The binder covers a surface formed by short helices near the target's C-terminus, the loops beside them and the edge of a β-sheet, where exposed hydrophobic side chains lie among polar ones. The target is a polymerase nucleotidyl transferase domain-containing protein from Clostridia, and the binder is an antibody Fv. All structures and outcomes here are predictions, untested by experiment.

Target sequence: MTSNKKILNPKIWKVTRKYVQRLREKTIPIKTVILFGSQARGTAGEESDIDLLVVVEKLDRNIRETIIDEAYNVSLEEDVDLIALPCDIQEFTSPLFQADAFYRNVQNDGVVIR

Starting design: VH: QVQLVQSGAEVKKPGSSVKVSCKASGYTFLLSYIHWVRQAPGQGLEWMGWILALFDLSQYNEKFKGRVTITADKSTSTAYMELSSLRSEDTAVYYCARVAGGITYWGQGTTVTVSS VL: DIQMTQSPSSLSASVGDRVTITCKASQNVDSYLAWYQQKPGKAPKSLISSASRLVSGVPSRFSGSGSGTDFTLTISSLQPEDFATYFCQQYYQYPLTFGQGTKVEIK

Binder residues carry H: or L: for the heavy or light chain, and target residues have no prefix. Numbering is sequential along each chain. Each candidate is compared with the parent, the best design so far.

H:A100Q ranks level with the parent. In CDR-H3, the alanine only grazes the target, whereas glutamine lies against Arg104 and Gln107 and hydrogen-bonds to Asn108. Meanwhile, H:Arg98 loses its own bond to Asn108, H:Gly101 its bond to Arg104, and H:Val99 its packing on Gln98, so gains and losses may cancel. The starting design remains the parent.

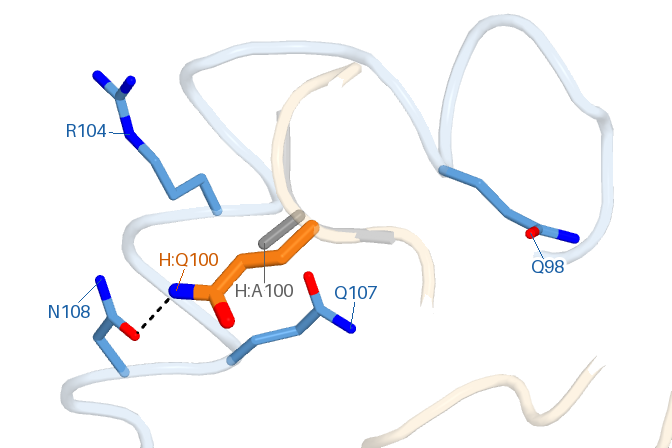
H:A100Q beside target Gln98, Arg104, Gln107 and Asn108, with the old side chain gray, the new one orange and target residues blue. These views use one predicted model apiece and draw its polar contacts as dashes; the text counts only contacts that most of the models share.

H:V99Y leaves predicted binding about the same. Valine packs on Gln98 and bonds to Gln107 through its backbone. Tyrosine gives up that bond but extends the packing to Ala99. H:Leu31 and H:Tyr33 pick up contacts with Tyr103, while H:Gly101 releases Arg104.

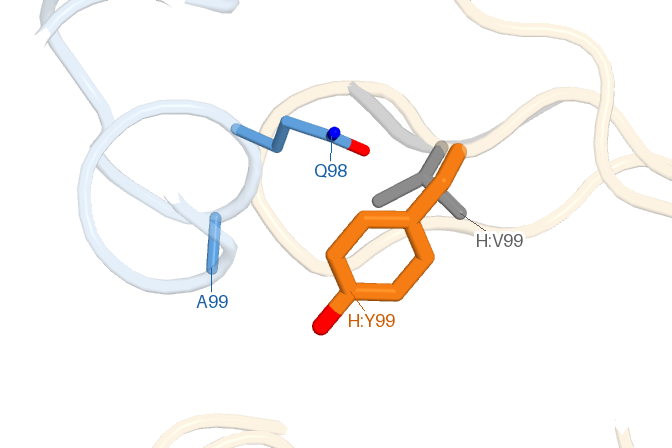
H:V99Y with target Gln98 and Ala99.

H:V99S is expected to be a weaker binder. No reliable complex emerges, but a small polar serine probably cannot replace valine's packing against Gln98.

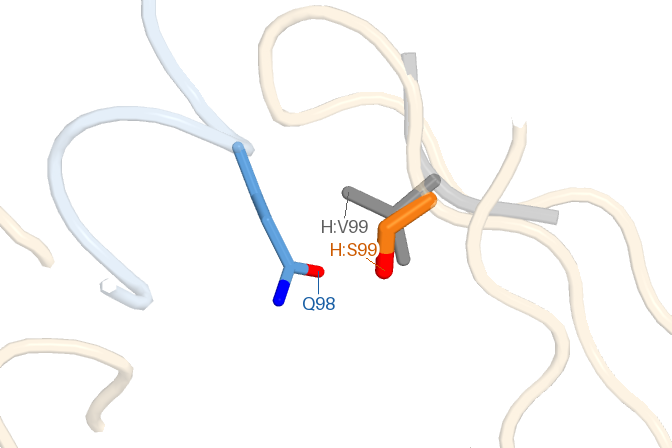
H:V99S with target Gln98.

The candidate combining H:Y27K, H:L57F, H:R98G and L:Q93D ranks far lower, and its placement is uncertain. Of the replaced residues, only H:Arg98 makes a firm contact in the parent, with Asn108. Glycine removes that side chain and may loosen the base of CDR-H3, but the four effects cannot be separated.

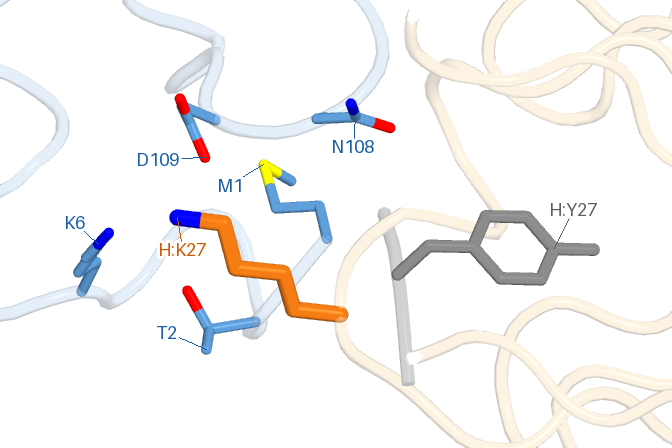
H:Y27K, laid onto the parent's pose, with target Met1, Thr2, Lys6, Asn108 and Asp109.

With H:V99L, the ranking holds steady. Leucine keeps the packing on Gln98, although the backbone bond to Gln107 disappears, as do those from H:Gly101 to Gln98 and Arg104. Taken with tyrosine and serine, this suggests that the position needs some nonpolar bulk and accepts several shapes.

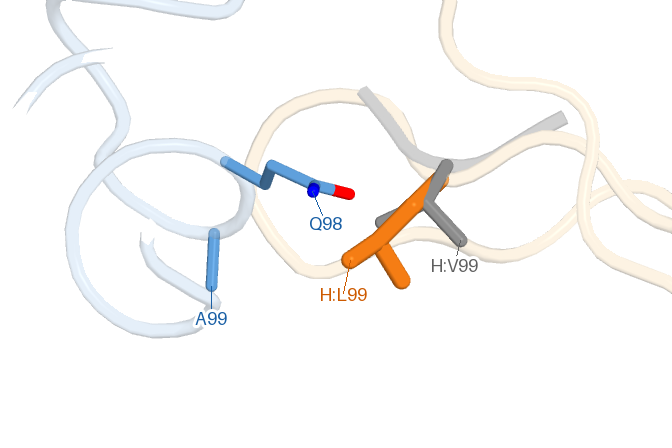
H:V99L with target Gln98 and Ala99.

Together, H:L52M, H:R98H, H:G102A and L:L96F underperform badly in silico. In the parent, these positions touch Phe92, Asn108, Ala99 and Pro95, respectively. With so much of the interface altered and no dependable structure, the cause stays open.

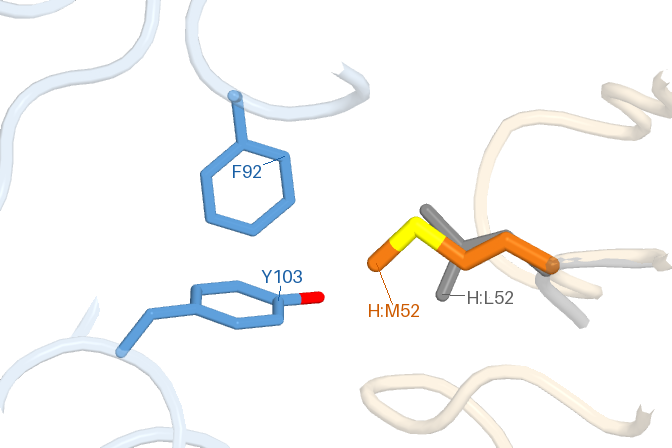
H:L52M with target Phe92 and Tyr103.

L:Y32M is expected to bind about as well as the parent. Methionine in CDR-L1 rests on the target's Leu96 just as tyrosine does, so a nonpolar surface seems sufficient here, with or without a ring.

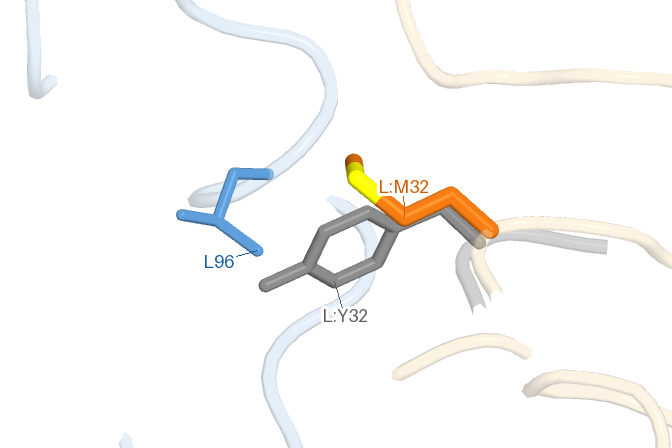
L:Y32M with target Leu96.

Predicted binding is weaker for H:F29N, H:R98Y, H:I103T and L:L96A combined. The substitutions remove the arginine that bonds to Asn108 and shorten the leucine that covers Pro95. H:Phe29 and H:Ile103 have no lasting target contact but may support their loops. The binding mode is unresolved, and any of these changes could contribute.

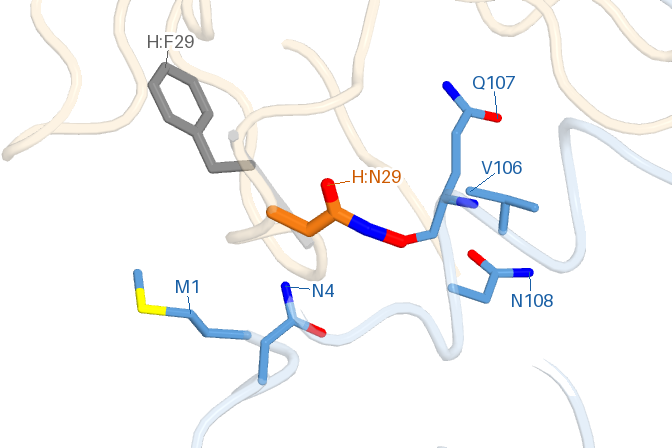
H:F29N with target Met1, Asn4, Val106, Gln107 and Asn108.

L:Y94R ranks far below the parent. This CDR-L3 tyrosine lies over Ser94 and Pro95 and hydrogen-bonds to Gln98 and the Thr93 backbone. The candidate has no trustworthy pose, but a long, charged arginine plausibly fits poorly against this uncharged turn.

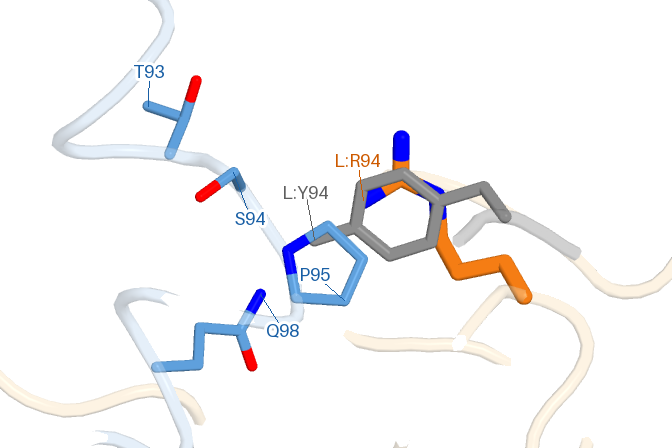
L:Y94R with target Thr93, Ser94, Pro95 and Gln98.

H:L31S is expected to be a much weaker binder. In CDR-H1, the leucine fills a nonpolar patch made by Ile34, Gly110 and Val112. Serine is too short and polar to cover it, which may explain why the antibody no longer settles convincingly on the target.

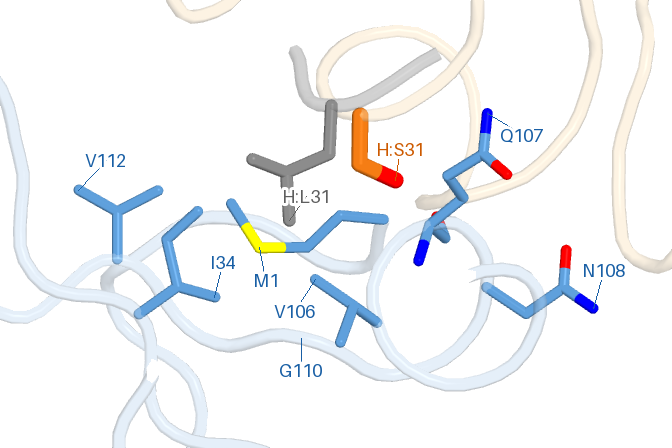
H:L31S, laid onto the parent's pose, with target Ile34, Gln107, Gly110 and Val112.

With H:F29Y, H:L30T, H:Y33S and L:Y94G, predicted binding is far weaker and the docking uncertain. The first two positions have no consistent target contact. Both replaced tyrosines, however, touch Thr93 and Gln98, and H:Tyr33 also bonds to the Phe92 backbone. Stripping both rings from one patch is a likely cause, though it is not isolated.

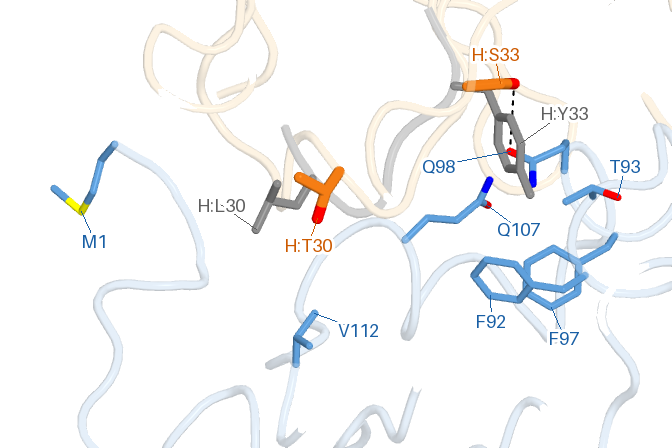
H:Y33S and H:L30T with target Phe92, Thr93, Gln98 and Val112.

H:H35R underperforms by a wide margin in silico. Histidine hydrogen-bonds to Gln98 from the floor of the binding site. Arginine can also donate hydrogen bonds, but its length and charge may be hard to accommodate there; no credible structure is available to check this.

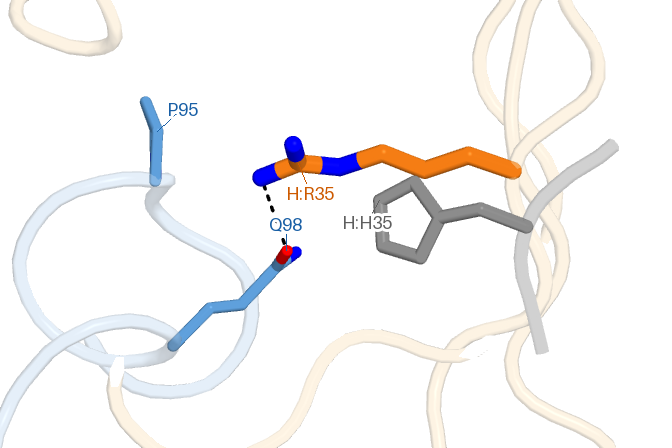
H:H35R with target Pro95 and Gln98.

H:F55L is expected to be a much stronger binder. In CDR-H2, phenylalanine packs against Lys31, Thr32, Ile89 and Phe92, which the smaller leucine only brushes. The gains appear in CDR-H1: the H:Leu31 backbone bonds to Tyr103, H:Ser32 bonds to Gln107, and H:Tyr33 packs on Tyr103. Less bulk may let the heavy chain seat more closely, although similar Tyr103 contacts bring no gain with H:V99Y. This candidate becomes the parent.

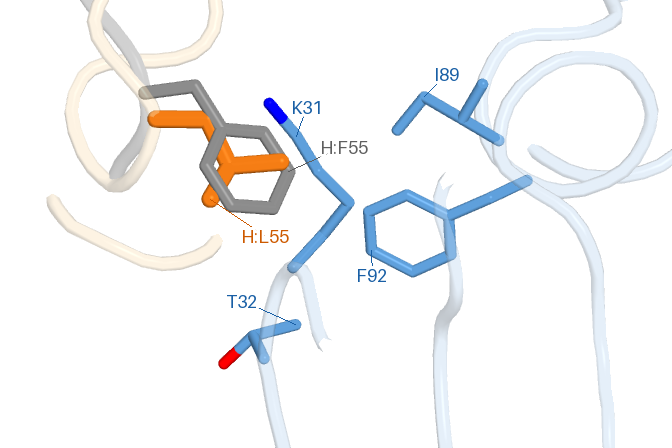
H:F55L with target Lys31, Thr32, Ile89 and Phe92.

On the new parent, H:V99Y again makes little difference to the ranking. Tyrosine adds packing on Ala99 and this time keeps the backbone bond to Gln107. The extra contact brings no evident benefit, and the parent keeps valine.

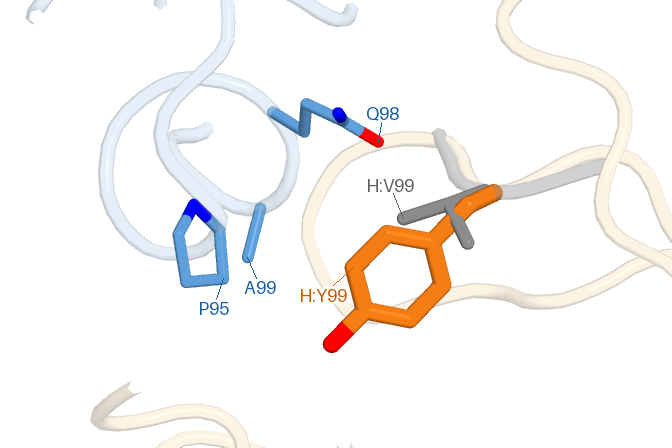
H:V99Y with target Pro95, Gln98 and Ala99.

The combination of H:L52H, H:G102S, L:Y91M and L:Y92W ranks much lower. Histidine stays on Phe92 and adds a bond to Tyr103, tryptophan packs on the target's Leu96, and L:Tyr32 reaches Ala99. Against that, serine loses glycine's backbone bond to Ala99, methionine retains Ala99 but leaves Pro95, and H:Tyr33 comes off Thr93. Weaker coverage of this central stretch may outweigh the additions, but the contacts do not clearly explain so large a drop.

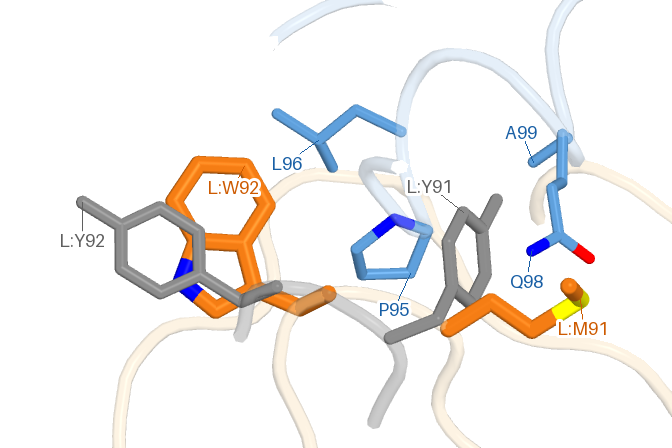
L:Y91M and L:Y92W with target Pro95, Leu96, Gln98 and Ala99.

H:L30I, H:Y33Q, H:V99Y and H:A100Q together outperform the parent in silico. H:Ile30, like the leucine before it, only skims Val112. H:Gln33 bonds to the backbone of Thr93 instead of Phe92 and keeps tyrosine's packing on Gln98, but not on Thr93 or Tyr103. H:Tyr99 covers Gln98 and Ala99 without the bond to Gln107, and H:Gln100 extends alanine's contact with Arg104 to Gln107 and a hydrogen bond with Asn108.

Elsewhere, the H:Leu31 backbone bonds to Gln107, H:Leu54 reaches Phe92, and H:Leu55 settles on Thr32. H:His35 and L:Tyr94 lose their bonds to Gln98, and H:Gly102 its bond to Ala99. Since H:V99Y and H:A100Q are each neutral when tried singly, the gain may come from the other substitutions or from the combination. All four carry forward into the new parent.

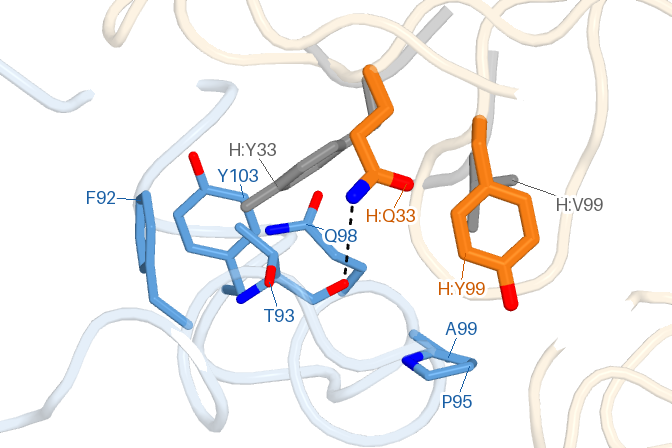
H:Y33Q and H:V99Y with target Phe92, Thr93, Pro95, Gln98, Ala99 and Tyr103.

L:Y94N leaves predicted binding essentially unchanged. Asparagine keeps contact with Pro95 but loses Ser94 and the bond to the Thr93 backbone. H:Tyr99 appears to compensate by packing on Pro95 and bonding to its backbone. A small neutral residue is thus tolerated here, whereas arginine fares badly on the earlier parent. The parent keeps tyrosine.

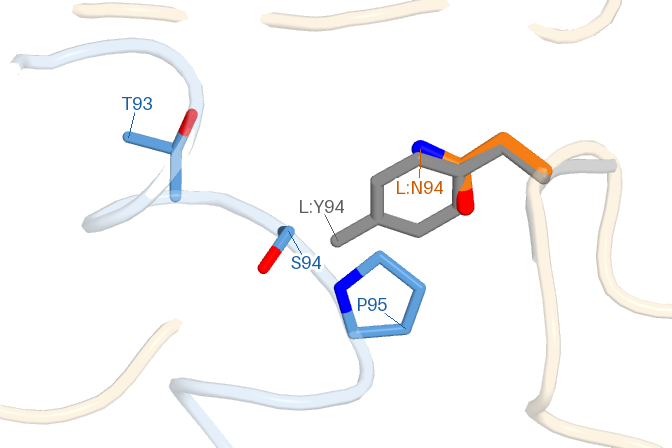
L:Y94N with target Thr93, Ser94 and Pro95.

The best design carries H:L30I, H:Y33Q, H:F55L, H:V99Y and H:A100Q with the original light chain. It ranks far above the start, and its interface is modelled with confidence.

Final design: VH: QVQLVQSGAEVKKPGSSVKVSCKASGYTFILSQIHWVRQAPGQGLEWMGWILALLDLSQYNEKFKGRVTITADKSTSTAYMELSSLRSEDTAVYYCARYQGGITYWGQGTTVTVSS VL: DIQMTQSPSSLSASVGDRVTITCKASQNVDSYLAWYQQKPGKAPKSLISSASRLVSGVPSRFSGSGSGTDFTLTISSLQPEDFATYFCQQYYQYPLTFGQGTKVEIK

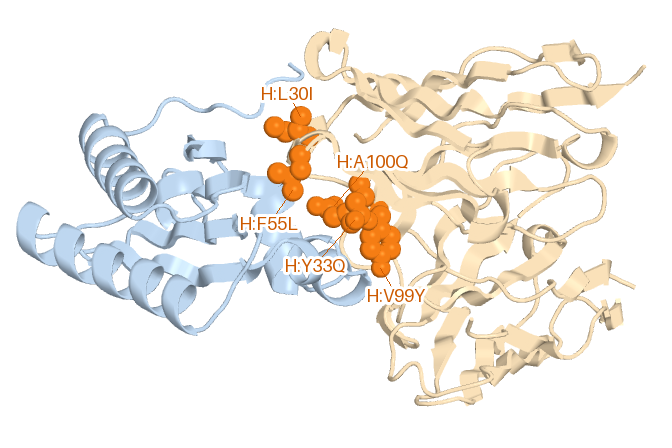
The final complex, with the target pale blue, the binder pale orange and side chains that differ from the start as orange spheres.

The predictions favor moderately sized hydrophobic side chains over Thr32, Ile89 and Phe92, supplied by H:Leu52, H:Leu54 and H:Leu55, with leucine much preferred to phenylalanine at H:55. They also favor leucine at H:31, which ends up against Gln107 and Gly110. Along the helix bearing Tyr103, Gln107 and Asn108, the best design uses neutral hydrogen-bonding partners: the H:Leu31 backbone, H:Ser32 and H:Gln100.

From Thr93 to Ala99, the favored surface is uncharged and closely packed, built from H:Gln33, H:Trp50, H:Tyr99, L:Tyr32, L:Tyr91, L:Tyr94 and L:Leu96. There is latitude here: H:99 accepts valine, leucine or tyrosine, L:32 accepts methionine, and L:94 accepts asparagine in the final background.

The predictions disfavor serine at H:31 or H:99 and arginine at H:35 or L:94. Replacing H:Arg98 or H:Gly102 warrants caution, since every such candidate ranks lower, though always with other substitutions present. L:Arg53 sits near the like-charged Arg104, a possible liability that remains untested.